The target is a bacterial DUF2695 domain-containing protein, or possibly one domain of it.

Target sequence: MDEKQRKKELTKEFKQKQREAFEQSLPMERVLFEKLFDYLDIKLEENECDDTNKLTREFLTKNKIENNQAVLSWLSENGGYCDCEILANIEEKFD

Starting nanobody binder, numbered sequentially: DVQLVESGGGLVQPGGSLRLSCAASESISSWRVAAWYRQGPGEQRELVAVITRGGSTHYADSVKGRFTISRDNAKNMVYLLMSNLRPEDTAVYYCNRGNPEPWGQGTQVTVSS

Backbone model:
């Protein structure tokens, strides 16, 4: 195994561990985040972004998420303070 | 992987204007958002402007009223019109469809007298 191949394998292992830690950090099911992003995409075609997380709060209420504050706090800690920022900064973490 | 080529940066005096362009190697019509980010010396990359598929925009407080994001889906281009530039706008500017890798090379904007 040459040095370039070894570095590639170490990088791959590091990225996998990061993804596993990310999954364990989620304050709600991954599928709910994916539905949230779809919801925001649709709603932001109908509404201007008001620089708040209003649409996200509506989604959480409609889906009866008991720990809404934990989800909102997690989003803001990861750079999603408003609905547009959630699409711009948060969605990519789920790839 | 998408290829992103930013251009239009340069050296400009305070109060000046620049228009940044971003060419994407894929159709951008399906991008939920197109965005500009910037990274100043010793700083983390920060979101500057977002435009959604439907045309809604969001701007960082530091650039509101001075910067305008737009997208031309037919040409696969994203633009940032910057007016009334300040020294604190000095940074490398990047475009993307949100915050995923890969990033382009960026385009340097330097605001200095």
């Amino acid at each position: 195994m040459d040095e370039k191949q070894r570095k590639k394998e170490l990088t791959k292992e590091f990225k996998q561990k990061q993804r596993e830690a990310f999954e364990q950090s989620l304050p709600m099911e991954r599928v709910l985040f994916e539905k949230l992003f779809d919801y925001l995409d649709i709603k932001l075609e109908e509404n201007e972004c008001d620089d708040t997380n209003k649409l996200t709060r509506e989604f959480l209420t409609k889906n009866k998420i008991e720990n809404n504050q934990a989800v909102l706090s997690w989003l803001s800690e990861n750079g999603g303070y408003c609905d547009c920022e959630i699409l711009a900064n948060i969605e990519e973490k789920f790839d | 992987d998408v290829q992103l080529v930013e251009s239009g940066g340069g050296l400009v005096q305070p109060g000046g204007s620049l228009r940044l362009s971003c060419a994407a190697s894929e159709s951008i019509s399906s991008w939920r958002v197109a965005a500009w980010y910037r990274q100043g010396p010793g700083e983390q990359r920060e979101l500057v402007a977002v435009i959604t598929r439907g045309g809604s925009t969001h701007y960082a407080d530091s650039v509101k009223g001075r910067f305008t994001i737009s997208r031309d889906n037919a040409k696969n281009m994203v633009y940032l019109l910057m007016s009334n530039l300040r020294p604190e706008d000095t940074a490398v500017y990047y475009c993307n469809r949100g915050n995923p890798e890969p990033w382009g090379q960026g385009t340097q904007v330097t605001v200095s007298s």

All structures and binding effects here are computed predictions rather than laboratory measurements.

How would you classify the effect of the binder swap P100K on binding: increased, decreased or unchanged?

Prediction: Increased. In CDR3, P100 rests against the target's E92. Lysine keeps that contact and adds a salt bridge to the target's D95, which probably outweighs the loss of a hydrogen bond between binder Y37 and target N89. This design becomes the running best.

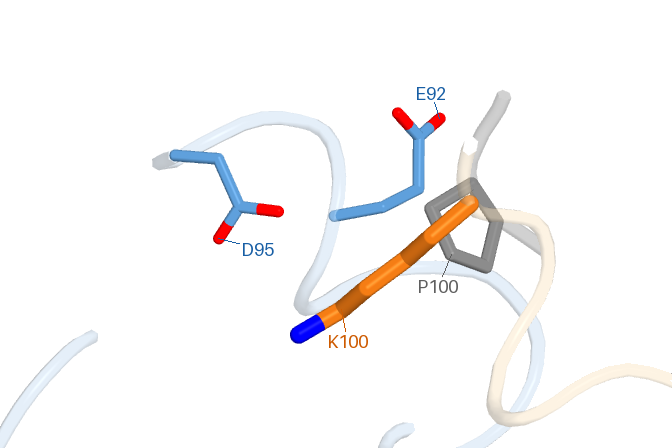
P100K beside target E92 and D95, with the old side chain gray, the new one orange and target residues blue. Here and below, any dashes link polar atoms that lie close in one sampled model; some don't hold up in repeat predictions, and the text doesn't count them.

What happens to binding in the R32S variant?

Prediction: It likely goes down sharply. R32, in CDR1, forms salt bridges with the target's D38 and E91, lies against D41 and hydrogen-bonds to the backbone of F37. Serine is short and neutral, apparently unable to span this acidic patch, and the binder cannot be placed reliably. R32 stays.

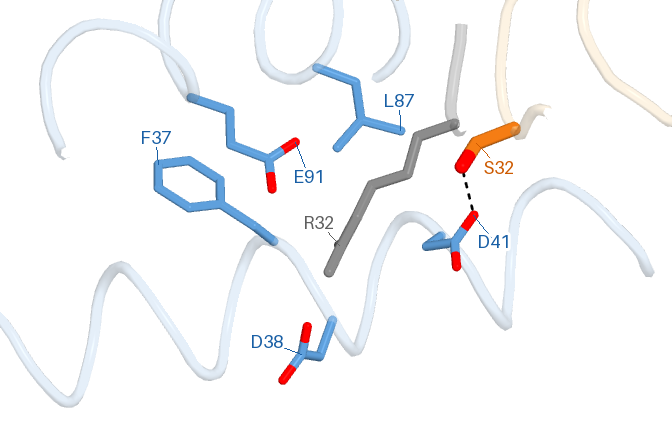
R32S with target F37, D38, D41, L87 and E91.

Is the R53V variant going to bind the target worse?

Prediction: Yes, much worse. R53, in CDR2, makes a salt bridge with the target's D41. Valine offers that carboxylate no charged partner, which may be why no convincing binding arrangement emerges. The swap is dropped.

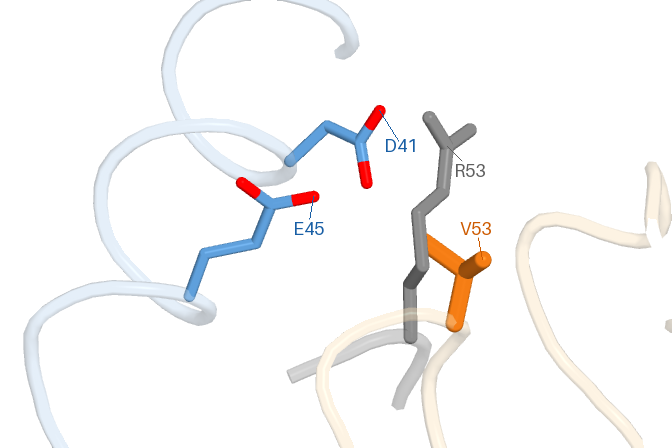
R53V with target D41 and E45.

S29A together with T57L: good idea or bad idea for binding?

Prediction: Good idea; affinity is expected to rise. Position 29, in CDR1, has no consistent target contact before or after. In CDR2, T57 grazes the target's C49, while leucine also brushes D51 and C84. Binder S56 gains contact with target L44, and binder H58 stops nestling against D51. These small shifts do not clearly explain the gain, and neither swap can take the credit alone. Both enter the running best.

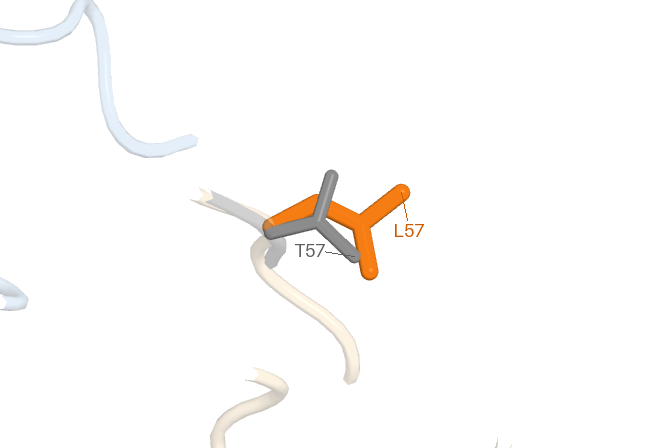
T57L, with no target residue near enough to be drawn.

Is it correct to say that the R53H, S56D variant outperforms the running best?

Prediction: Incorrect; it underperforms by a wide margin. In the running best, R53 pairs with the target's D41 and E45, while S56, also in CDR2, hydrogen-bonds to the backbone of target L44, N47 and C49. Histidine is mostly neutral, and aspartate brings negative charge near the target's E48. Either could contribute to the lack of a dependable bound model, and neither is kept.

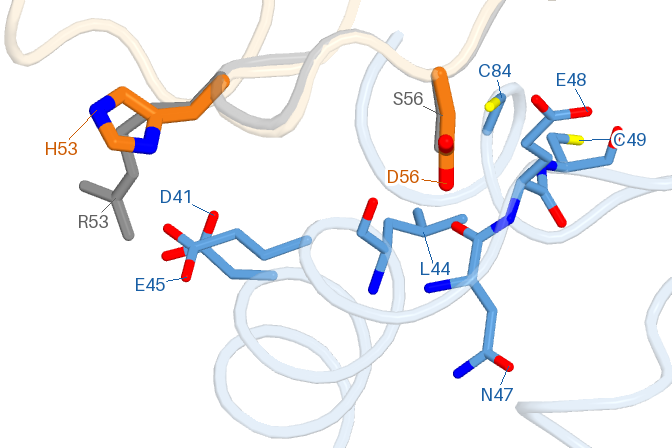
R53H and S56D overlaid on the earlier design's pose, with target D41, L44, E45, N47, E48 and C49.

Does V50P leave binding increased, decreased or unchanged?

Prediction: Decreased. Valine and proline at this CDR2 position both touch the target's C84 and A88. Binder S56 and H58 pick up contact with target C49 and D51, respectively, while H58 loses C84. The contacts give no clear explanation, though proline's rigid ring and missing backbone NH may disturb the strand. V50 stays.

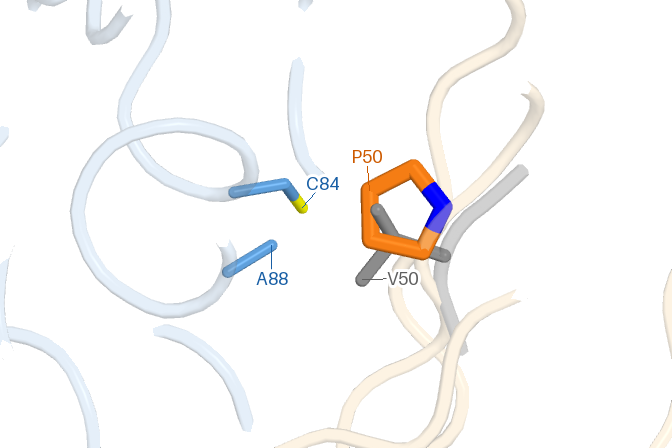
V50P with target C84 and A88.

What happens to binding with R53A?

Prediction: It likely falls steeply. The salt bridges to the target's D41 and E45 disappear, and alanine finds no lasting contact in their place. Together with the valine result, this suggests that the position needs reach and positive charge. The running best keeps R53.

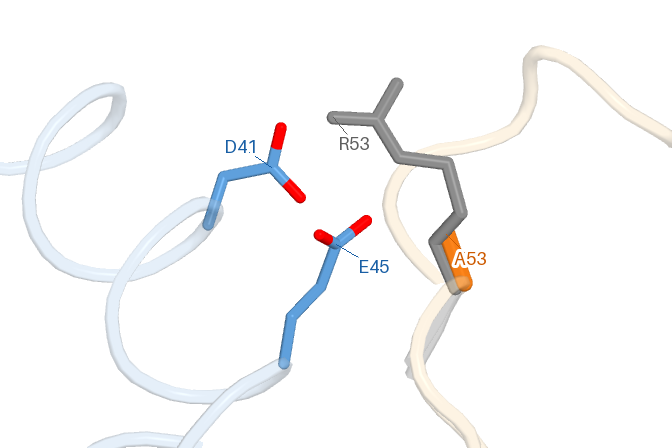
R53A with target D41 and E45.

Is the variant combining R32S and R53A going to bind worse?

Prediction: Yes, far worse. Between them, the arginines engage the target's acidic D38, D41, E45 and E91, and R32 also leans on F37 and L87. With both replaced, the model cannot settle on a placement. Each swap is already predicted to be very costly alone, and the pair is discarded.

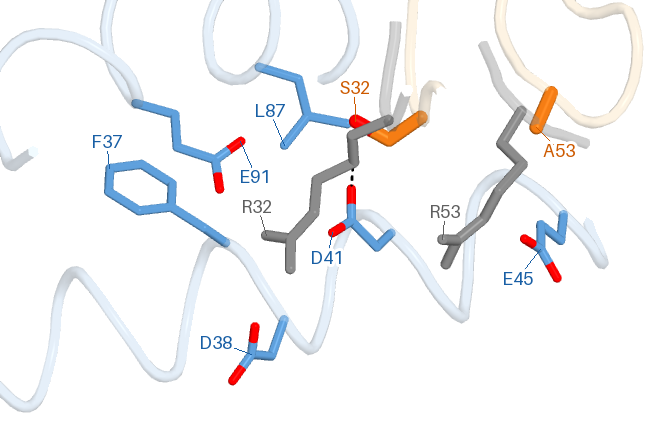
R32S and R53A with target F37, D38, D41, E45, L87 and E91.

V50I plus R53K: good idea or bad idea for binding?

Prediction: Bad idea; modelled binding drops. Isoleucine keeps the target's C84 and A88 and adds E85, but the binder's framework residue L47 loses touch with A88. Lysine holds the salt bridge to target D41 and gives up the one to E45. Retaining the charge may explain why the drop is milder than with R53A or R53V, though the two swaps cannot be separated. Neither carries forward.

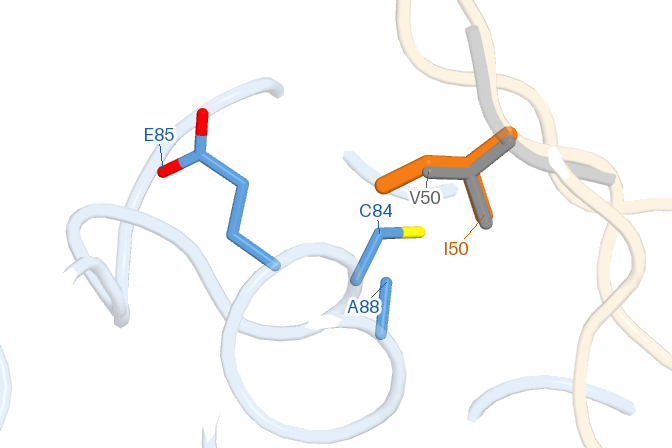
V50I with target C84, E85 and A88.

Is it correct that the V33T, V50P variant binds better than the running best?

Prediction: Incorrect; it falls far short. V33, in CDR1, sits against the target's nonpolar L87 and A88, whereas threonine touches only A88. P50 retains C84 and A88. Binder H58 gains contact with target D51, and binder R32 no longer lies snugly against E91. Since V50P alone costs less, a hydroxyl at position 33 probably adds to the harm. Both valines stay.

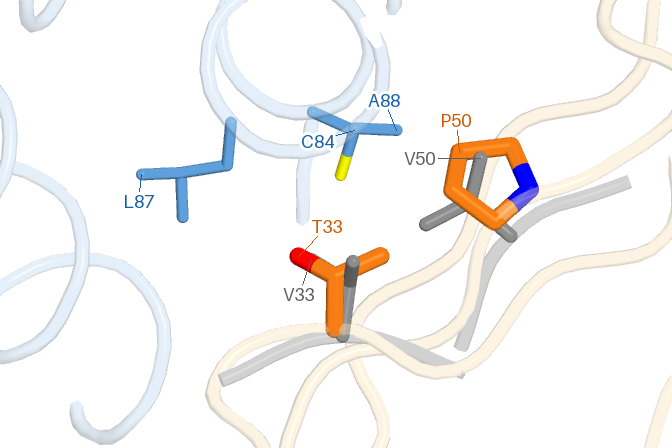
V33T and V50P with target C84, L87 and A88.

How would you classify binding after V33D and S56L: increased, decreased or unchanged?

Prediction: Greatly decreased. Aspartate puts a charge where V33 meets the target's L87 and A88. Leucine removes the hydroxyl from S56, which fits against the backbone of the target's N47 to C49 loop. The resulting complex is too uncertain to read contacts from, and either mismatch could be responsible. Both swaps are dropped.

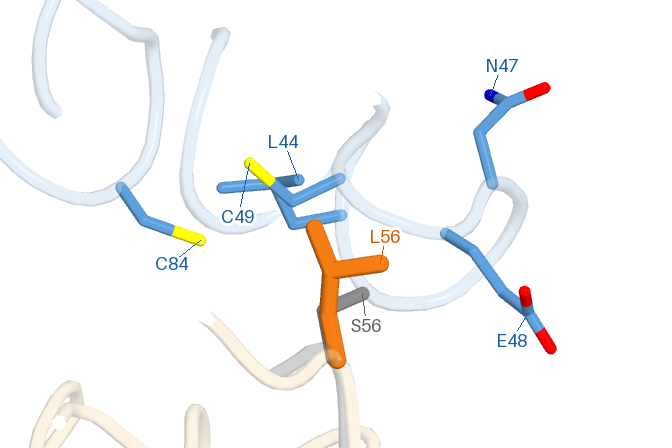
S56L overlaid on the earlier design's pose, with target L44, N47, E48, C49 and C84.

What happens to binding in the S56N variant?

Prediction: It likely goes down. Asparagine preserves the hydrogen bonds to the backbone of target L44, N47 and C49, but its close packing shifts from L44 and E48 to E48 and C49. Binder V50 also loses target C84. The larger side chain may nudge CDR2 out of place, so being polar seems insufficient here. S56 stays.

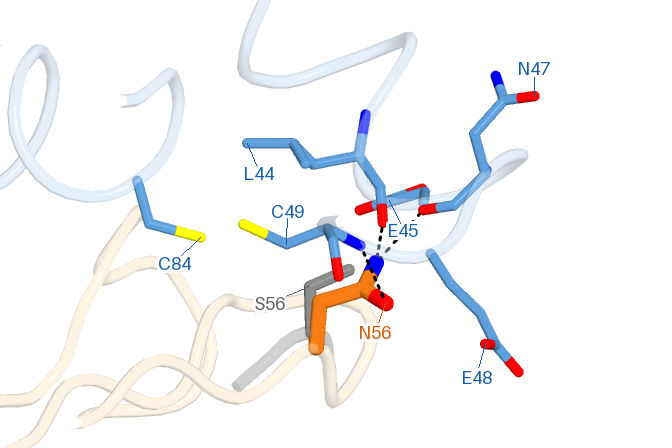
S56N with target L44, E45, N47, E48, C49 and C84.

Is the K100R variant going to bind the target worse?

Prediction: No, better. Arginine, like lysine, lies along the target's E92 and forms a salt bridge with D95, so the contacts alone do not explain the gain. Its broad guanidinium group may meet the carboxylate with better geometry. The running best now carries R100.

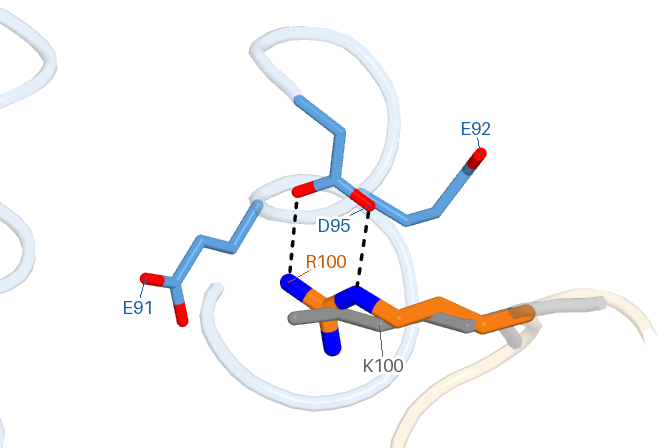
K100R with target E91, E92 and D95.

N99M: good idea or bad idea for binding?

Prediction: Neither, really; computed binding holds about steady. N99, in CDR3, touches the target's E92 and hydrogen-bonds to it. Methionine keeps the contact without the bond, suggesting that the bond adds little or that the longer nonpolar side chain compensates. The running best retains N99.

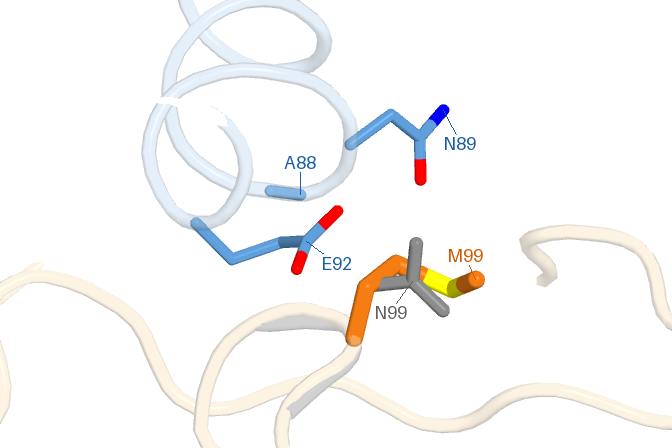
N99M with target A88, N89 and E92.

Is it correct to say that the R32W, N99T variant outperforms the running best?

Prediction: Incorrect; it does much worse. Tryptophan has bulk but cannot reproduce R32's salt bridges to the target's D38, D41 and E91, while threonine shortens the side chain facing E92. No trustworthy binding mode is found. The R32S and N99M results point toward the missing arginine, although this design does not isolate it. Neither swap is kept.

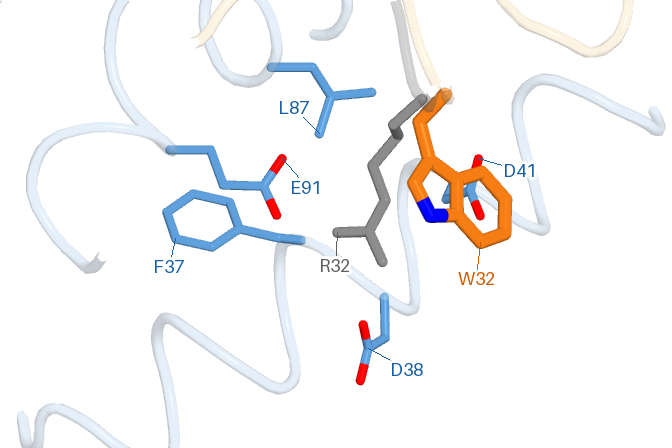
R32W overlaid on the earlier design's pose, with target F37, D38, D41, L87 and E91.

Is binding increased, decreased or unchanged by R100P?

Prediction: Strongly decreased. The original proline still touches the target's E92 but cannot form the salt bridge with D95. Binder N99 also loses its hydrogen bond to E92, and binder R32 its contact with target L87. Proline, lysine and arginine together suggest that this position rewards a long, positive side chain. R100 stays.

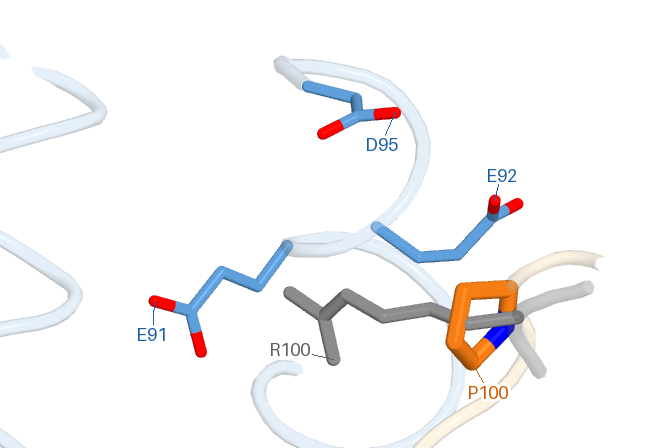
R100P with target E91, E92 and D95.

What happens to binding when R53N is paired with H58K?

Prediction: It likely drops a long way. Asparagine loses the salt bridge to the target's D41 and makes no stable replacement. In CDR2, H58 hydrogen-bonds to target D51 and E85 and rests against C82 and C84. Lysine turns those bonds into salt bridges and keeps the packing, while binder V50 loses C84. Losing R53 could account for the fall, leaving the effect of H58K unresolved. Both are set aside.

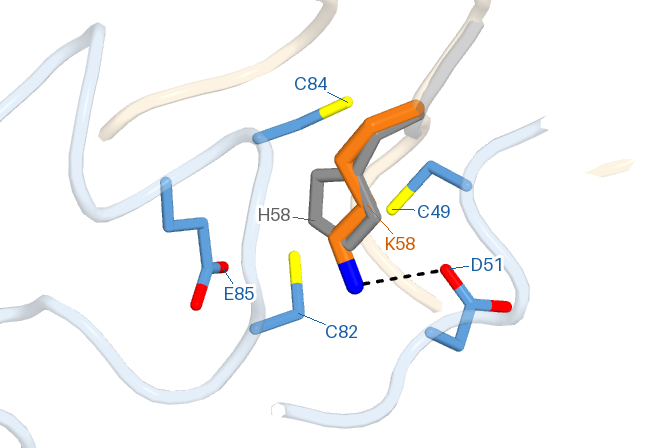
H58K with target C49, D51, C82, C84 and E85.

Is the H58E variant going to bind worse?

Prediction: Yes, substantially worse. Glutamate puts a negative charge where histidine bonds to the target's D51 and E85. Repulsion among the carboxylates is a plausible reason that the binder no longer finds a well-defined position. H58 stays.

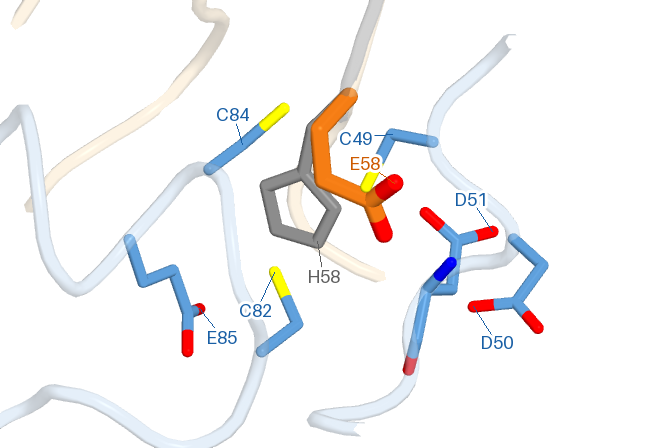
H58E overlaid on the earlier design's pose, with target D50, D51, C82, C84 and E85.

S56L with H58W: good idea or bad idea for binding?

Prediction: Bad idea; expected affinity drops heavily. Leucine touches the target's L44, E48 and C49 but loses serine's hydrogen bonds to the backbone of L44 and N47. Tryptophan keeps histidine's packing and its bond to target D51, but not the bond to E85. Binder V50 loses both C84 and A88, as though the added bulk lifts it away. Binder R32 trades contact with target L87 for D38, and binder N99 gains a backbone hydrogen bond with A88. The cost cannot be assigned to either swap, and neither is kept.

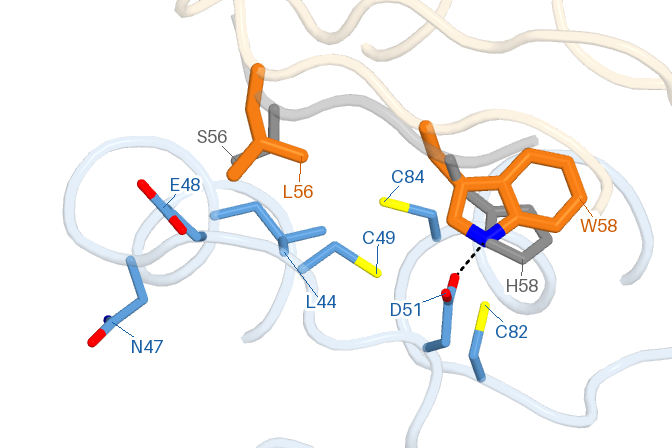
S56L and H58W with target L44, N47, E48, C49, D51, C82 and C84.

The best design overall carries S29A, T57L and P100R. It is predicted to bind far better than the starting nanobody, with a confidently modelled interface.

Final sequence: DVQLVESGGGLVQPGGSLRLSCAASESIASWRVAAWYRQGPGEQRELVAVITRGGSLHYADSVKGRFTISRDNAKNMVYLLMSNLRPEDTAVYYCNRGNREPWGQGTQVTVSS

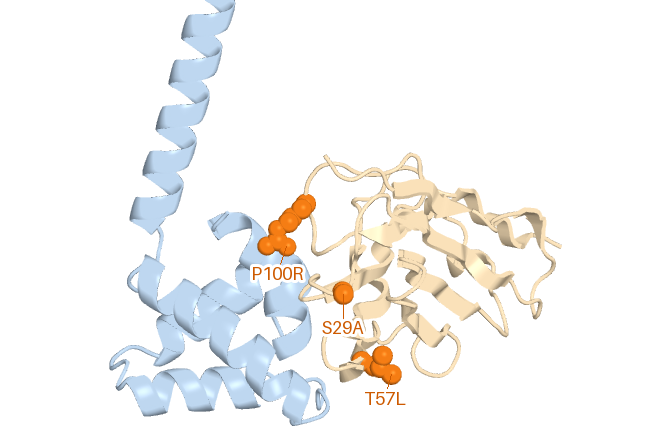
The whole final complex, with the target pale blue, the binder pale orange and side chains that differ from the start as orange spheres.

Against this acidic surface, the predictions favor long, positive side chains at three binder positions: R32 facing the target's D38, D41 and E91, R53 facing D41, and R100 facing D95. They also favor compact nonpolar residues at binder positions 33 and 50, covering target C84, L87 and A88. A small serine suits position 56, against the backbone of target L44 and N47, and histidine suits position 58, bonding to D51 and E85.

Binder position 99 tolerates methionine, and A29 and L57 are supported only as a pair. The binder's Y37, L47, T52 and K64 also contact the target but remain untested. The predictions argue against removing the positive charges, introducing an acid at 58 or putting proline at 50. With less certainty, they discourage polar residues at 33 and extra bulk at 56 and 58.